# Changes to a nanobody against a Microgenomates nucleotidyl transferase domain

The starting design was a 119-residue nanobody modelled against a polymerase nucleotidyl transferase domain-containing protein from the Microgenomates group. Every structure and binding outcome here was computed, and none was measured.

Target sequence: MIVNPFEPELIDKMSQVLKKNDVVYAGIFGSYAKNMQKNESDIDLLIEFNPHKRKTLFDMEDIQYELQNIFNKKVDLVTKNSLNKYIKNEIENSVKVIYG

Starting nanobody: EVQLVESGGGLVQPGGSLRLSCAASGRTFSRLNMGWFRQAPGQEREFVALITASGDTTDYSDSAKGRFTISRDNAKNTVYLQMNSLKPEDTGVYFCAATLHGYRVKRYWGQGTQVTVSS

Folding the sequences together gives this model.
């Protein structure tokens, strides 16, 4: 099942979840950003947390849980801090920024 | 699909120790990231400790660091929280939490076990 994560109501719902969890930057990358998604494609989301807020793995998991319910699809979260320098440039060149 | 049962809570004097246990049902234990939260009356549930499914990574809140130790025993499908040097501020209901990262993320909670630290 293919979803359009760029539909305005979905963007609004996703942004509300991300902002309440102290996310200050968000963008979609991967197949959905390139318009190459298939029924089985995961939604890939690049995020950055407010650096002044303490966040744990459980906060990442809470975001994943809420977003998968909004999109009815698996959502993979990646933080900017977790990217190595070789992958970071490629992802940031293709990312569709939601906010931040 | 996963049920979590906490045990080991009780009444203890300041400076004492308790060991909390969280037994997980099902065949997915080795894939669960697990942890503990606590909630004092009138307060929001707060993070205490976590351990990843592999056991390679642990994390603690500032108040738990140095006093509490999280560990896991995959043979018994159980996660432990060893709590030493307990303070009245540690009083609350302690909840076990688990997250399964299979096809989709699923979060599970236990019913909680009461810890009371008072002189």
């Amino acid at each position: 099942m293919i979803v359009n994560p760029f539909e305005p109501e979905l963007i609004d719902k996703m942004s509300q979840v991300l902002k309440k969890n102290d996310v200050v930057y968000a963008g979609i990358f991967g197949s959905y950003a390139k318009n190459m998604q298939k029924n089985e494609s995961d939604i890939d989301l690049l995020i950055e947390f407010n650096p002044h807020k303490r966040k744990t793995l459980f906060d990442m998991e809470d975001i994943q849980y809420e977003l998968q319910n909004i999109f009815n699809k698996k959502v993979d979260l990646v933080t900017k801090n977790s990217l190595n320098k070789y992958i970071k440039n490629e992802i940031e060149n293709s990312v569709k920024v939601i906010y931040g | 699909e996963v049920q979590l049962v906490e045990s080991g809570g009780g009444l203890v004097q300041p400076g004492g120790s308790l060991r909390l246990s969280c037994a997980a049902s099902g065949r997915t234990f080795s894939r669960l990231n697990m942890g503990w939260f606590r909630q004092a009356p009138g307060q929001e549930r707060e993070f205490v400790a976590l351990i990843t499914a592999s056991g390679d990574t642990t994390d603690y809140s500032d108040s738990a660091k140095g006093r509490f130790t999280i560990s896991r025993d995959n043979a018994k499908n159980t996660v432990y929280l060893q709590m030493n040097s307990l303070k009245p501020e540690d009083t609350g209901v302690y909840f076990c939490a688990a997250t399964l990262h299979g096809y989709r993320v699923k979060r599970y909670w236990g019913q909680g076990t009461q810890v009371t630290v008072s002189s």

Numbering runs sequentially along each chain, without an antibody scheme.

The nanobody lay against a largely helical patch. Its Phe37, Phe47 and Leu50 packed around target Phe58, while its Asn33, Thr99 and His101 hydrogen-bonded to target Glu61. Binder Arg107 touched target Phe58 and formed salt bridges with Glu61 and Asp62. At one edge, binder Asp59 and Tyr60 held target Arg54; at the other, binder Arg104 and Val105 reached target Gln64, Gln68 and Asn72.

A script chose the changes, all in the nanobody. Each mutant was built on and compared with the incumbent, the best design so far.

## Leucine 50 to arginine, threonine 99 to arginine, histidine 101 to phenylalanine, tyrosine 103 to phenylalanine

This mutant was predicted to be harmful and was dropped. It could not be placed reliably, leaving its contacts unknown. Phenylalanine cannot reproduce His101's hydrogen bond to target Glu61, and Arg50 brought charge to the greasy site around target Phe58; either may have mattered.

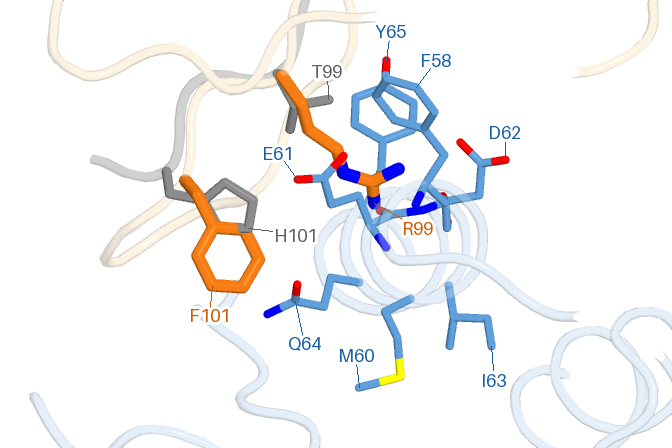
Arg99 and Phe101 overlaid on the earlier pose near target Phe58 and Glu61, with old side chains gray, new ones orange and target residues blue. Each close-up shows one of several predicted models, with close polar atoms joined by dashes; the discussion ignores those that don't recur across predictions.

## Alanine 97 to glycine, tyrosine 103 to phenylalanine, valine 105 to leucine, arginine 107 to phenylalanine

Predicted affinity fell, and the starting design remained the incumbent. No dependable binding mode emerged. One plausible cause was removing Arg107's positive charge, which had paired with target Glu61 and Asp62.

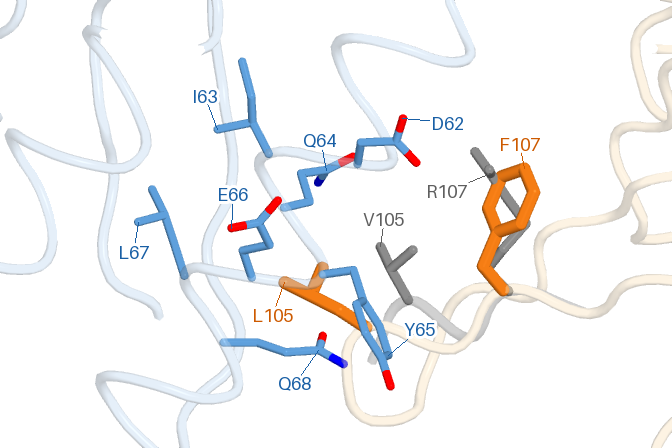
Leu105 and Phe107 overlaid on the earlier pose near target Asp62, Tyr65 and Gln68.

## Serine 54 to glycine, tyrosine 103 to tryptophan, arginine 104 to proline, valine 105 to leucine

Predicted affinity rose, and this mutant became the incumbent. In CDR3, Tyr103 had only grazed target Lys74, whereas tryptophan packed against target Gln68, Asn72 and Lys73. Leu105 kept valine's contact with target Gln64 and added Glu61 and Tyr65, though the backbone hydrogen bond to Gln68 disappeared.

Pro104 gave up arginine's packing and its hydrogen bonds to target Asn72, and binder position 54 had no lasting contact either way. Broader packing by the two larger side chains probably outweighed the losses, although no change was isolated.

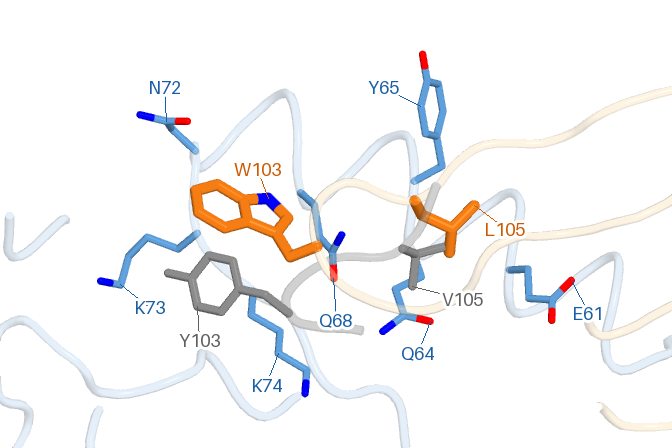
Leu105 and Trp103 with target Gln64, Tyr65, Gln68, Asn72 and Lys73.

## Leucine 50 to phenylalanine, tryptophan 103 to serine, leucine 105 to lysine

These changes were predicted to be severely damaging and were discarded. The placement became uncertain. Serine removed the broad ring lying on target Gln68, Asn72 and Lys73, lysine put charge where leucine had met target Tyr65, and Phe50 may have crowded target Leu57 and Phe58.

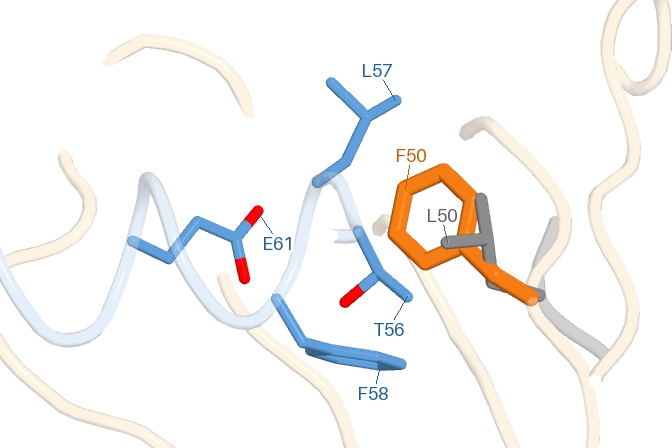
Phe50 beside target Thr56, Leu57, Phe58 and Glu61.

## Glycine 35 to aspartate, threonine 99 to serine, glycine 102 to alanine

Predicted affinity fell sharply, so the incumbent stayed. The complex was unresolved, but Gly35 had sat at the edge of target Phe58, where a carboxylate might be poorly accommodated. Serine also lacks the methyl group that may have helped Thr99 pack against target Glu61.

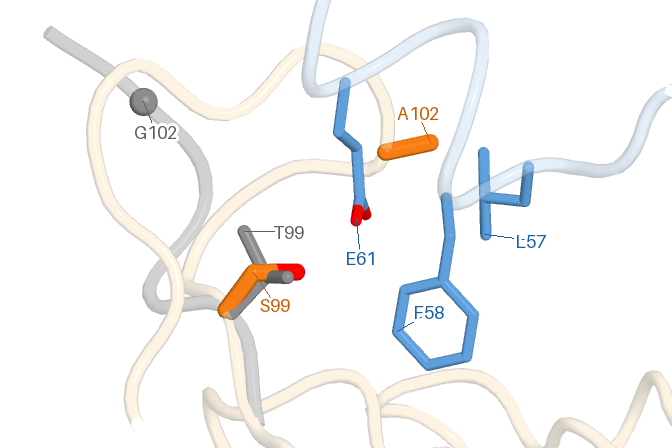
Ala102 and Ser99 overlaid on the earlier pose, with target Leu57, Phe58 and Glu61.

## Aspartate 59 to asparagine, threonine 99 to leucine, leucine 105 to glutamine, arginine 107 to lysine

The combination was predicted to be strongly deleterious and was rejected. No convincing arrangement was found. Binder Asn59 lacked the charge for a salt bridge to target Arg54, and Leu99 lacked a hydroxyl for target Glu61. Lys107 retained charge but offered fewer hydrogen-bonding groups than arginine.

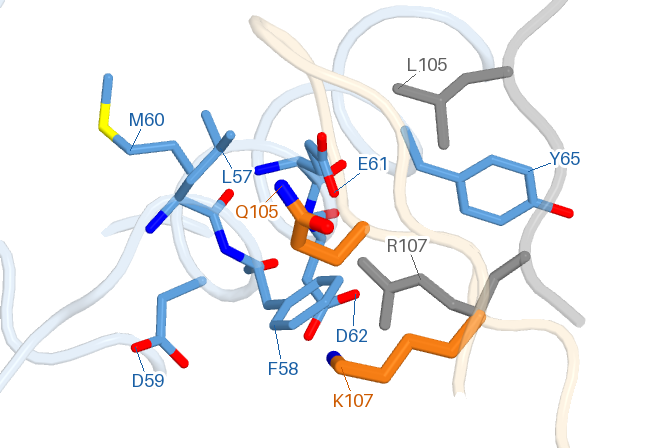
Lys107 and Gln105 overlaid on the earlier pose near target Phe58, Glu61, Asp62 and Tyr65.

## Threonine 52 to isoleucine, threonine 57 to glycine, glycine 102 to aspartate

This mutant was predicted to be advantageous and replaced the incumbent. In CDR2, Ile52 only brushed target Leu57, as threonine had, and binder position 57 still made no persistent contact. The backbone hydrogen bond from binder position 102 to target Gln68 vanished, while Leu105 gained one to the same residue. Binder Leu50 stopped packing against target Leu57. These exchanges did not clearly explain the gain.

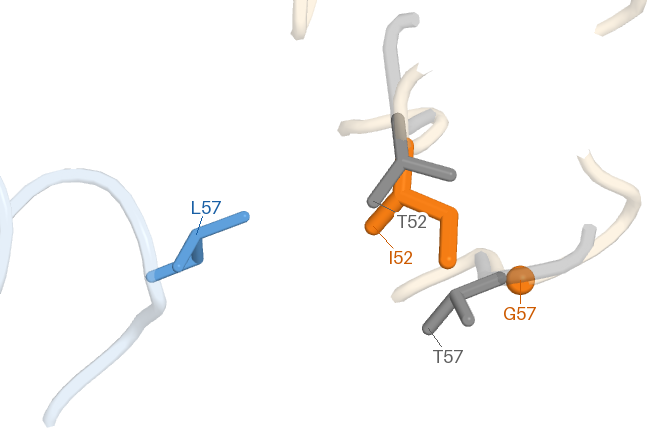
Ile52 and Gly57 of the binder, with target Leu57.

## Glycine 35 to aspartate, aspartate 59 to glutamate, threonine 99 to isoleucine, leucine 105 to valine

A large fall in predicted affinity ruled out this mutant, whose orientation was uncertain. Isoleucine could not hydrogen-bond to target Glu61 as Thr99 had, and valine shortened the side chain lying on target Gln64 and Tyr65. Aspartate near target Phe58 was again a suspect.

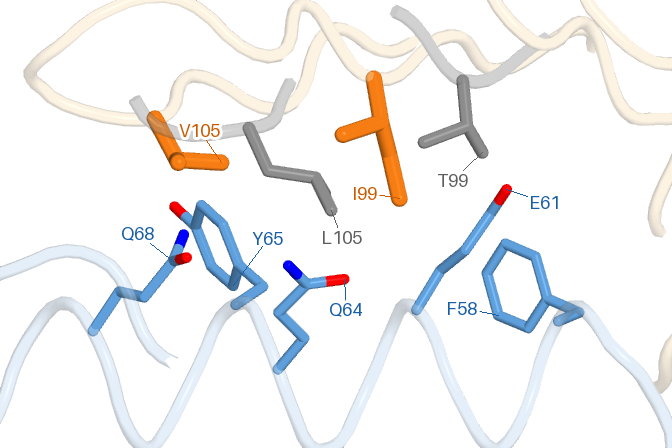
Val105 and Ile99 with target Phe58, Glu61, Gln64, Tyr65 and Gln68.

## Leucine 50 to phenylalanine, proline 104 to tyrosine, leucine 105 to aspartate, arginine 107 to tyrosine

The set was predicted to be very harmful and was not kept. Without a trustworthy complex, charge offered one possible explanation: Tyr107 removed the counter-charge for target Glu61 and Asp62, while Asp105 added an acid nearby in place of hydrophobic packing.

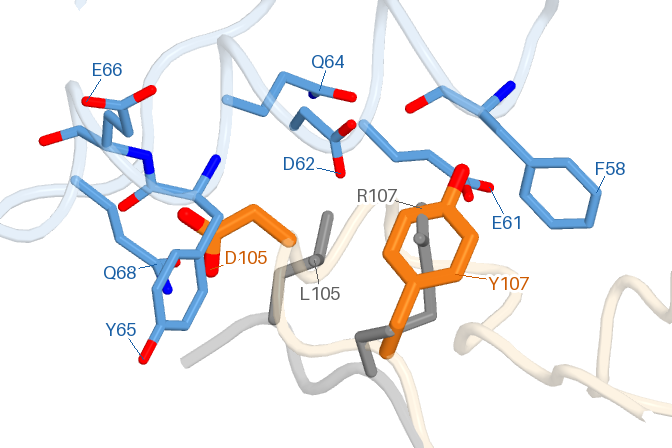
Asp105 and Tyr107 overlaid on the earlier pose near target Glu61, Asp62 and Tyr65.

## Glycine 35 to serine, leucine 50 to methionine, aspartate 59 to threonine

Predicted affinity dropped steeply, and the incumbent stood. The mutant had no well-defined position on the target. Two modest changes bordered target Phe58, which may demand a close fit, and threonine could not sustain the salt bridge to target Arg54.

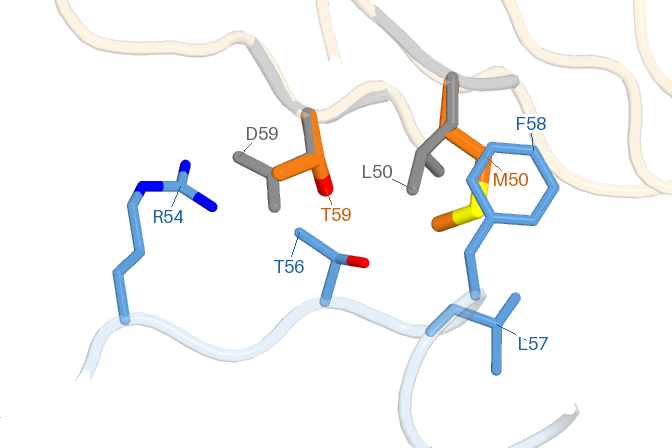
Met50 and Thr59 overlaid on the earlier pose near target Arg54, Leu57 and Phe58.

## Asparagine 33 to isoleucine, histidine 101 to tyrosine, arginine 107 to asparagine

These changes were predicted to be highly damaging and were abandoned. All three original residues had bonded to target Glu61, so disrupting that polar network plausibly explained why no reliable complex was obtained.

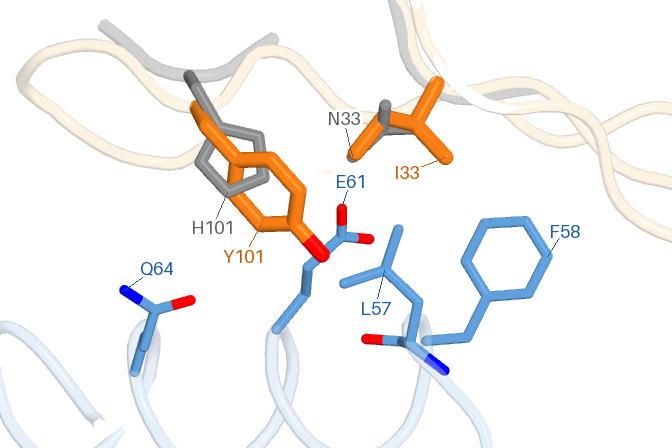
Tyr101 and Ile33 overlaid on the earlier pose near target Leu57 and Glu61.

## Leucine 50 to proline

This single change was predicted to be strongly deleterious, so leucine was retained. Leucine had packed against target Phe58, whereas proline made only glancing contact with it and Leu57. Binder Ala97 gained packing against Phe58, but Leu105 lost its backbone hydrogen bond to target Gln68. Proline probably covered the aromatic ring too poorly, and may also have strained the binder's strand.

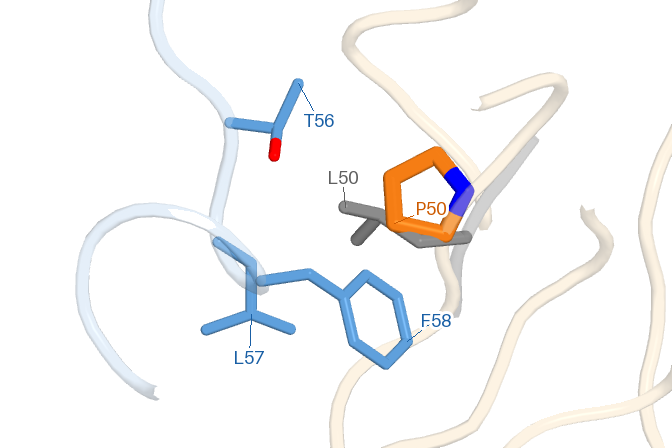
Pro50 beside target Thr56, Leu57 and Phe58.

## Leucine 100 to serine

The change was predicted to be beneficial, and the mutant became the incumbent. Neither side chain at this CDR3 position touched the target consistently, so contacts did not explain the result. A small polar residue may have suited the loop's shape or solvent exposure better.

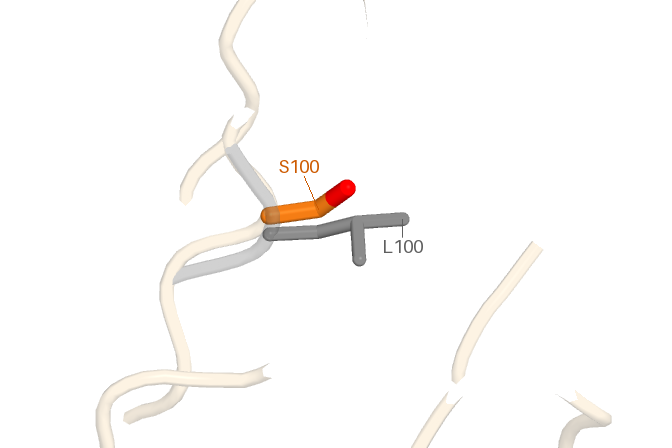
Ser100, with no target residue near enough to be drawn.

## Asparagine 33 to aspartate, aspartate 59 to serine, proline 104 to serine, arginine 107 to leucine

Predicted affinity fell heavily, and the mutant was set aside. Its placement was doubtful. Ser59 and Leu107 removed the charges behind the salt bridges to target Arg54, Glu61 and Asp62, and Asp33 may have repelled Glu61.

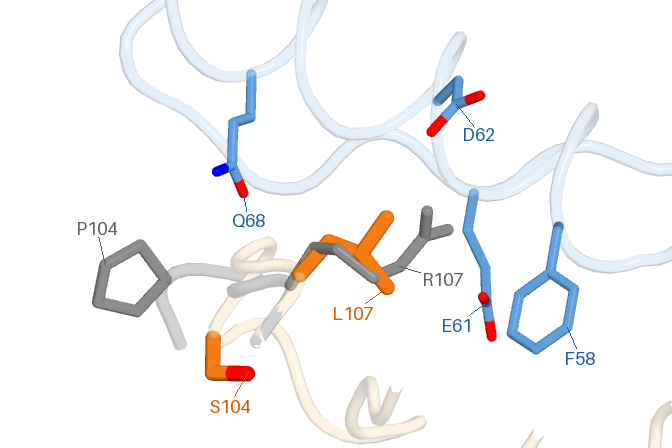
Leu107 and Ser104 overlaid on the earlier pose near target Glu61, Asp62 and Gln68.

## Asparagine 33 to aspartate, glycine 35 to serine, isoleucine 52 to phenylalanine, aspartate 59 to leucine

The incumbent held, as this mutant was predicted to be severely harmful. No credible complex formed in the model. Asp33 replaced a hydrogen-bond donor to target Glu61 with a like charge, and binder Leu59 could not pair with target Arg54. Added bulk near target Leu57 and Phe58 may have contributed.

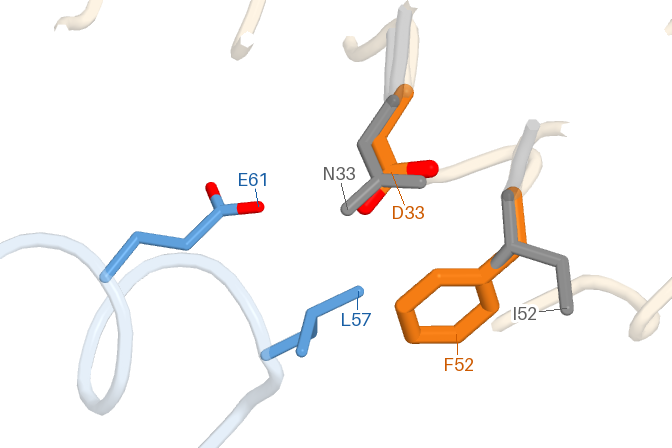
Asp33 and Phe52 overlaid on the earlier pose near target Leu57 and Glu61.

## Asparagine 33 to glutamate, glycine 35 to glutamine, threonine 99 to serine, leucine 105 to arginine

This combination was predicted to be very damaging and was discarded. The binding mode was indeterminate. Glu33 may have repelled target Glu61, Gln35 may have crowded target Phe58, and Arg105 replaced the leucine that had packed against target Gln64 and Tyr65.

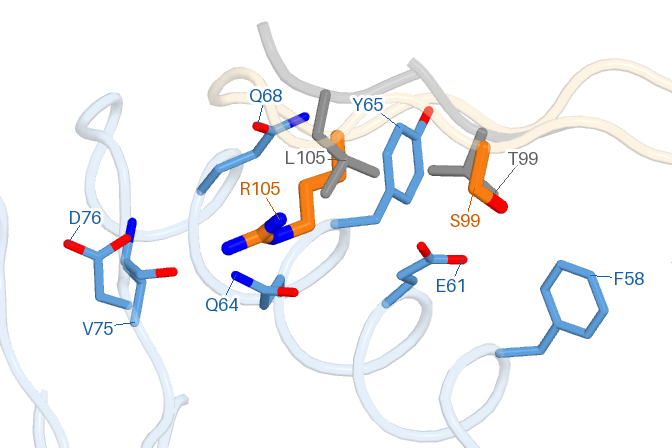
Arg105 and Ser99 overlaid on the earlier pose near target Glu61, Gln64 and Tyr65.

## The final design and what the target wants

The best design was the Ser100 mutant, which also carried Ile52, Gly54, Gly57, Asp102, Trp103, Pro104 and Leu105. Its predicted affinity was far above the start's, and its interface was modelled with confidence, although binder Lys65 lay near the like-charged target Arg54.

Final nanobody: EVQLVESGGGLVQPGGSLRLSCAASGRTFSRLNMGWFRQAPGQEREFVALIIAGGDGTDYSDSAKGRFTISRDNAKNTVYLQMNSLKPEDTGVYFCAATSHDWPLKRYWGQGTQVTVSS

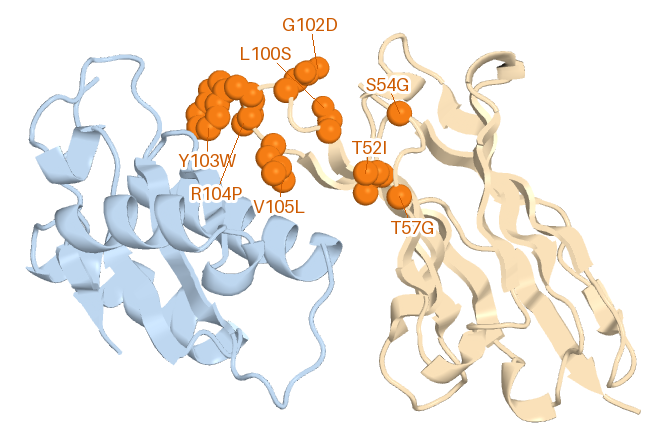
The final complex, with the target pale blue, the binder pale orange and side chains differing from the start as orange spheres.

The predictions favored a hydrophobic cradle for target Phe58, built from binder Phe37, Phe47 and Leu50, with glycine kept at 35. Target Glu61 was best served by hydrogen-bond donors at binder Asn33, Thr99 and His101, together with Arg107, which also paired with target Asp62. Binder Asp59 supplied the acid for target Arg54. Further along, the favored designs laid Leu105 on target Gln64 and Tyr65, and the large ring of Trp103 across target Gln68 and Asn72 to Lys74. Away from the contacts, serine was preferred to leucine at binder position 100.

The predictions argued most directly against proline at binder position 50. They also disfavored acids near target Glu61, bulk or charge beside target Phe58, charge at binder position 105 and loss of the salt bridges, though these lessons came from combined changes and remain inferences.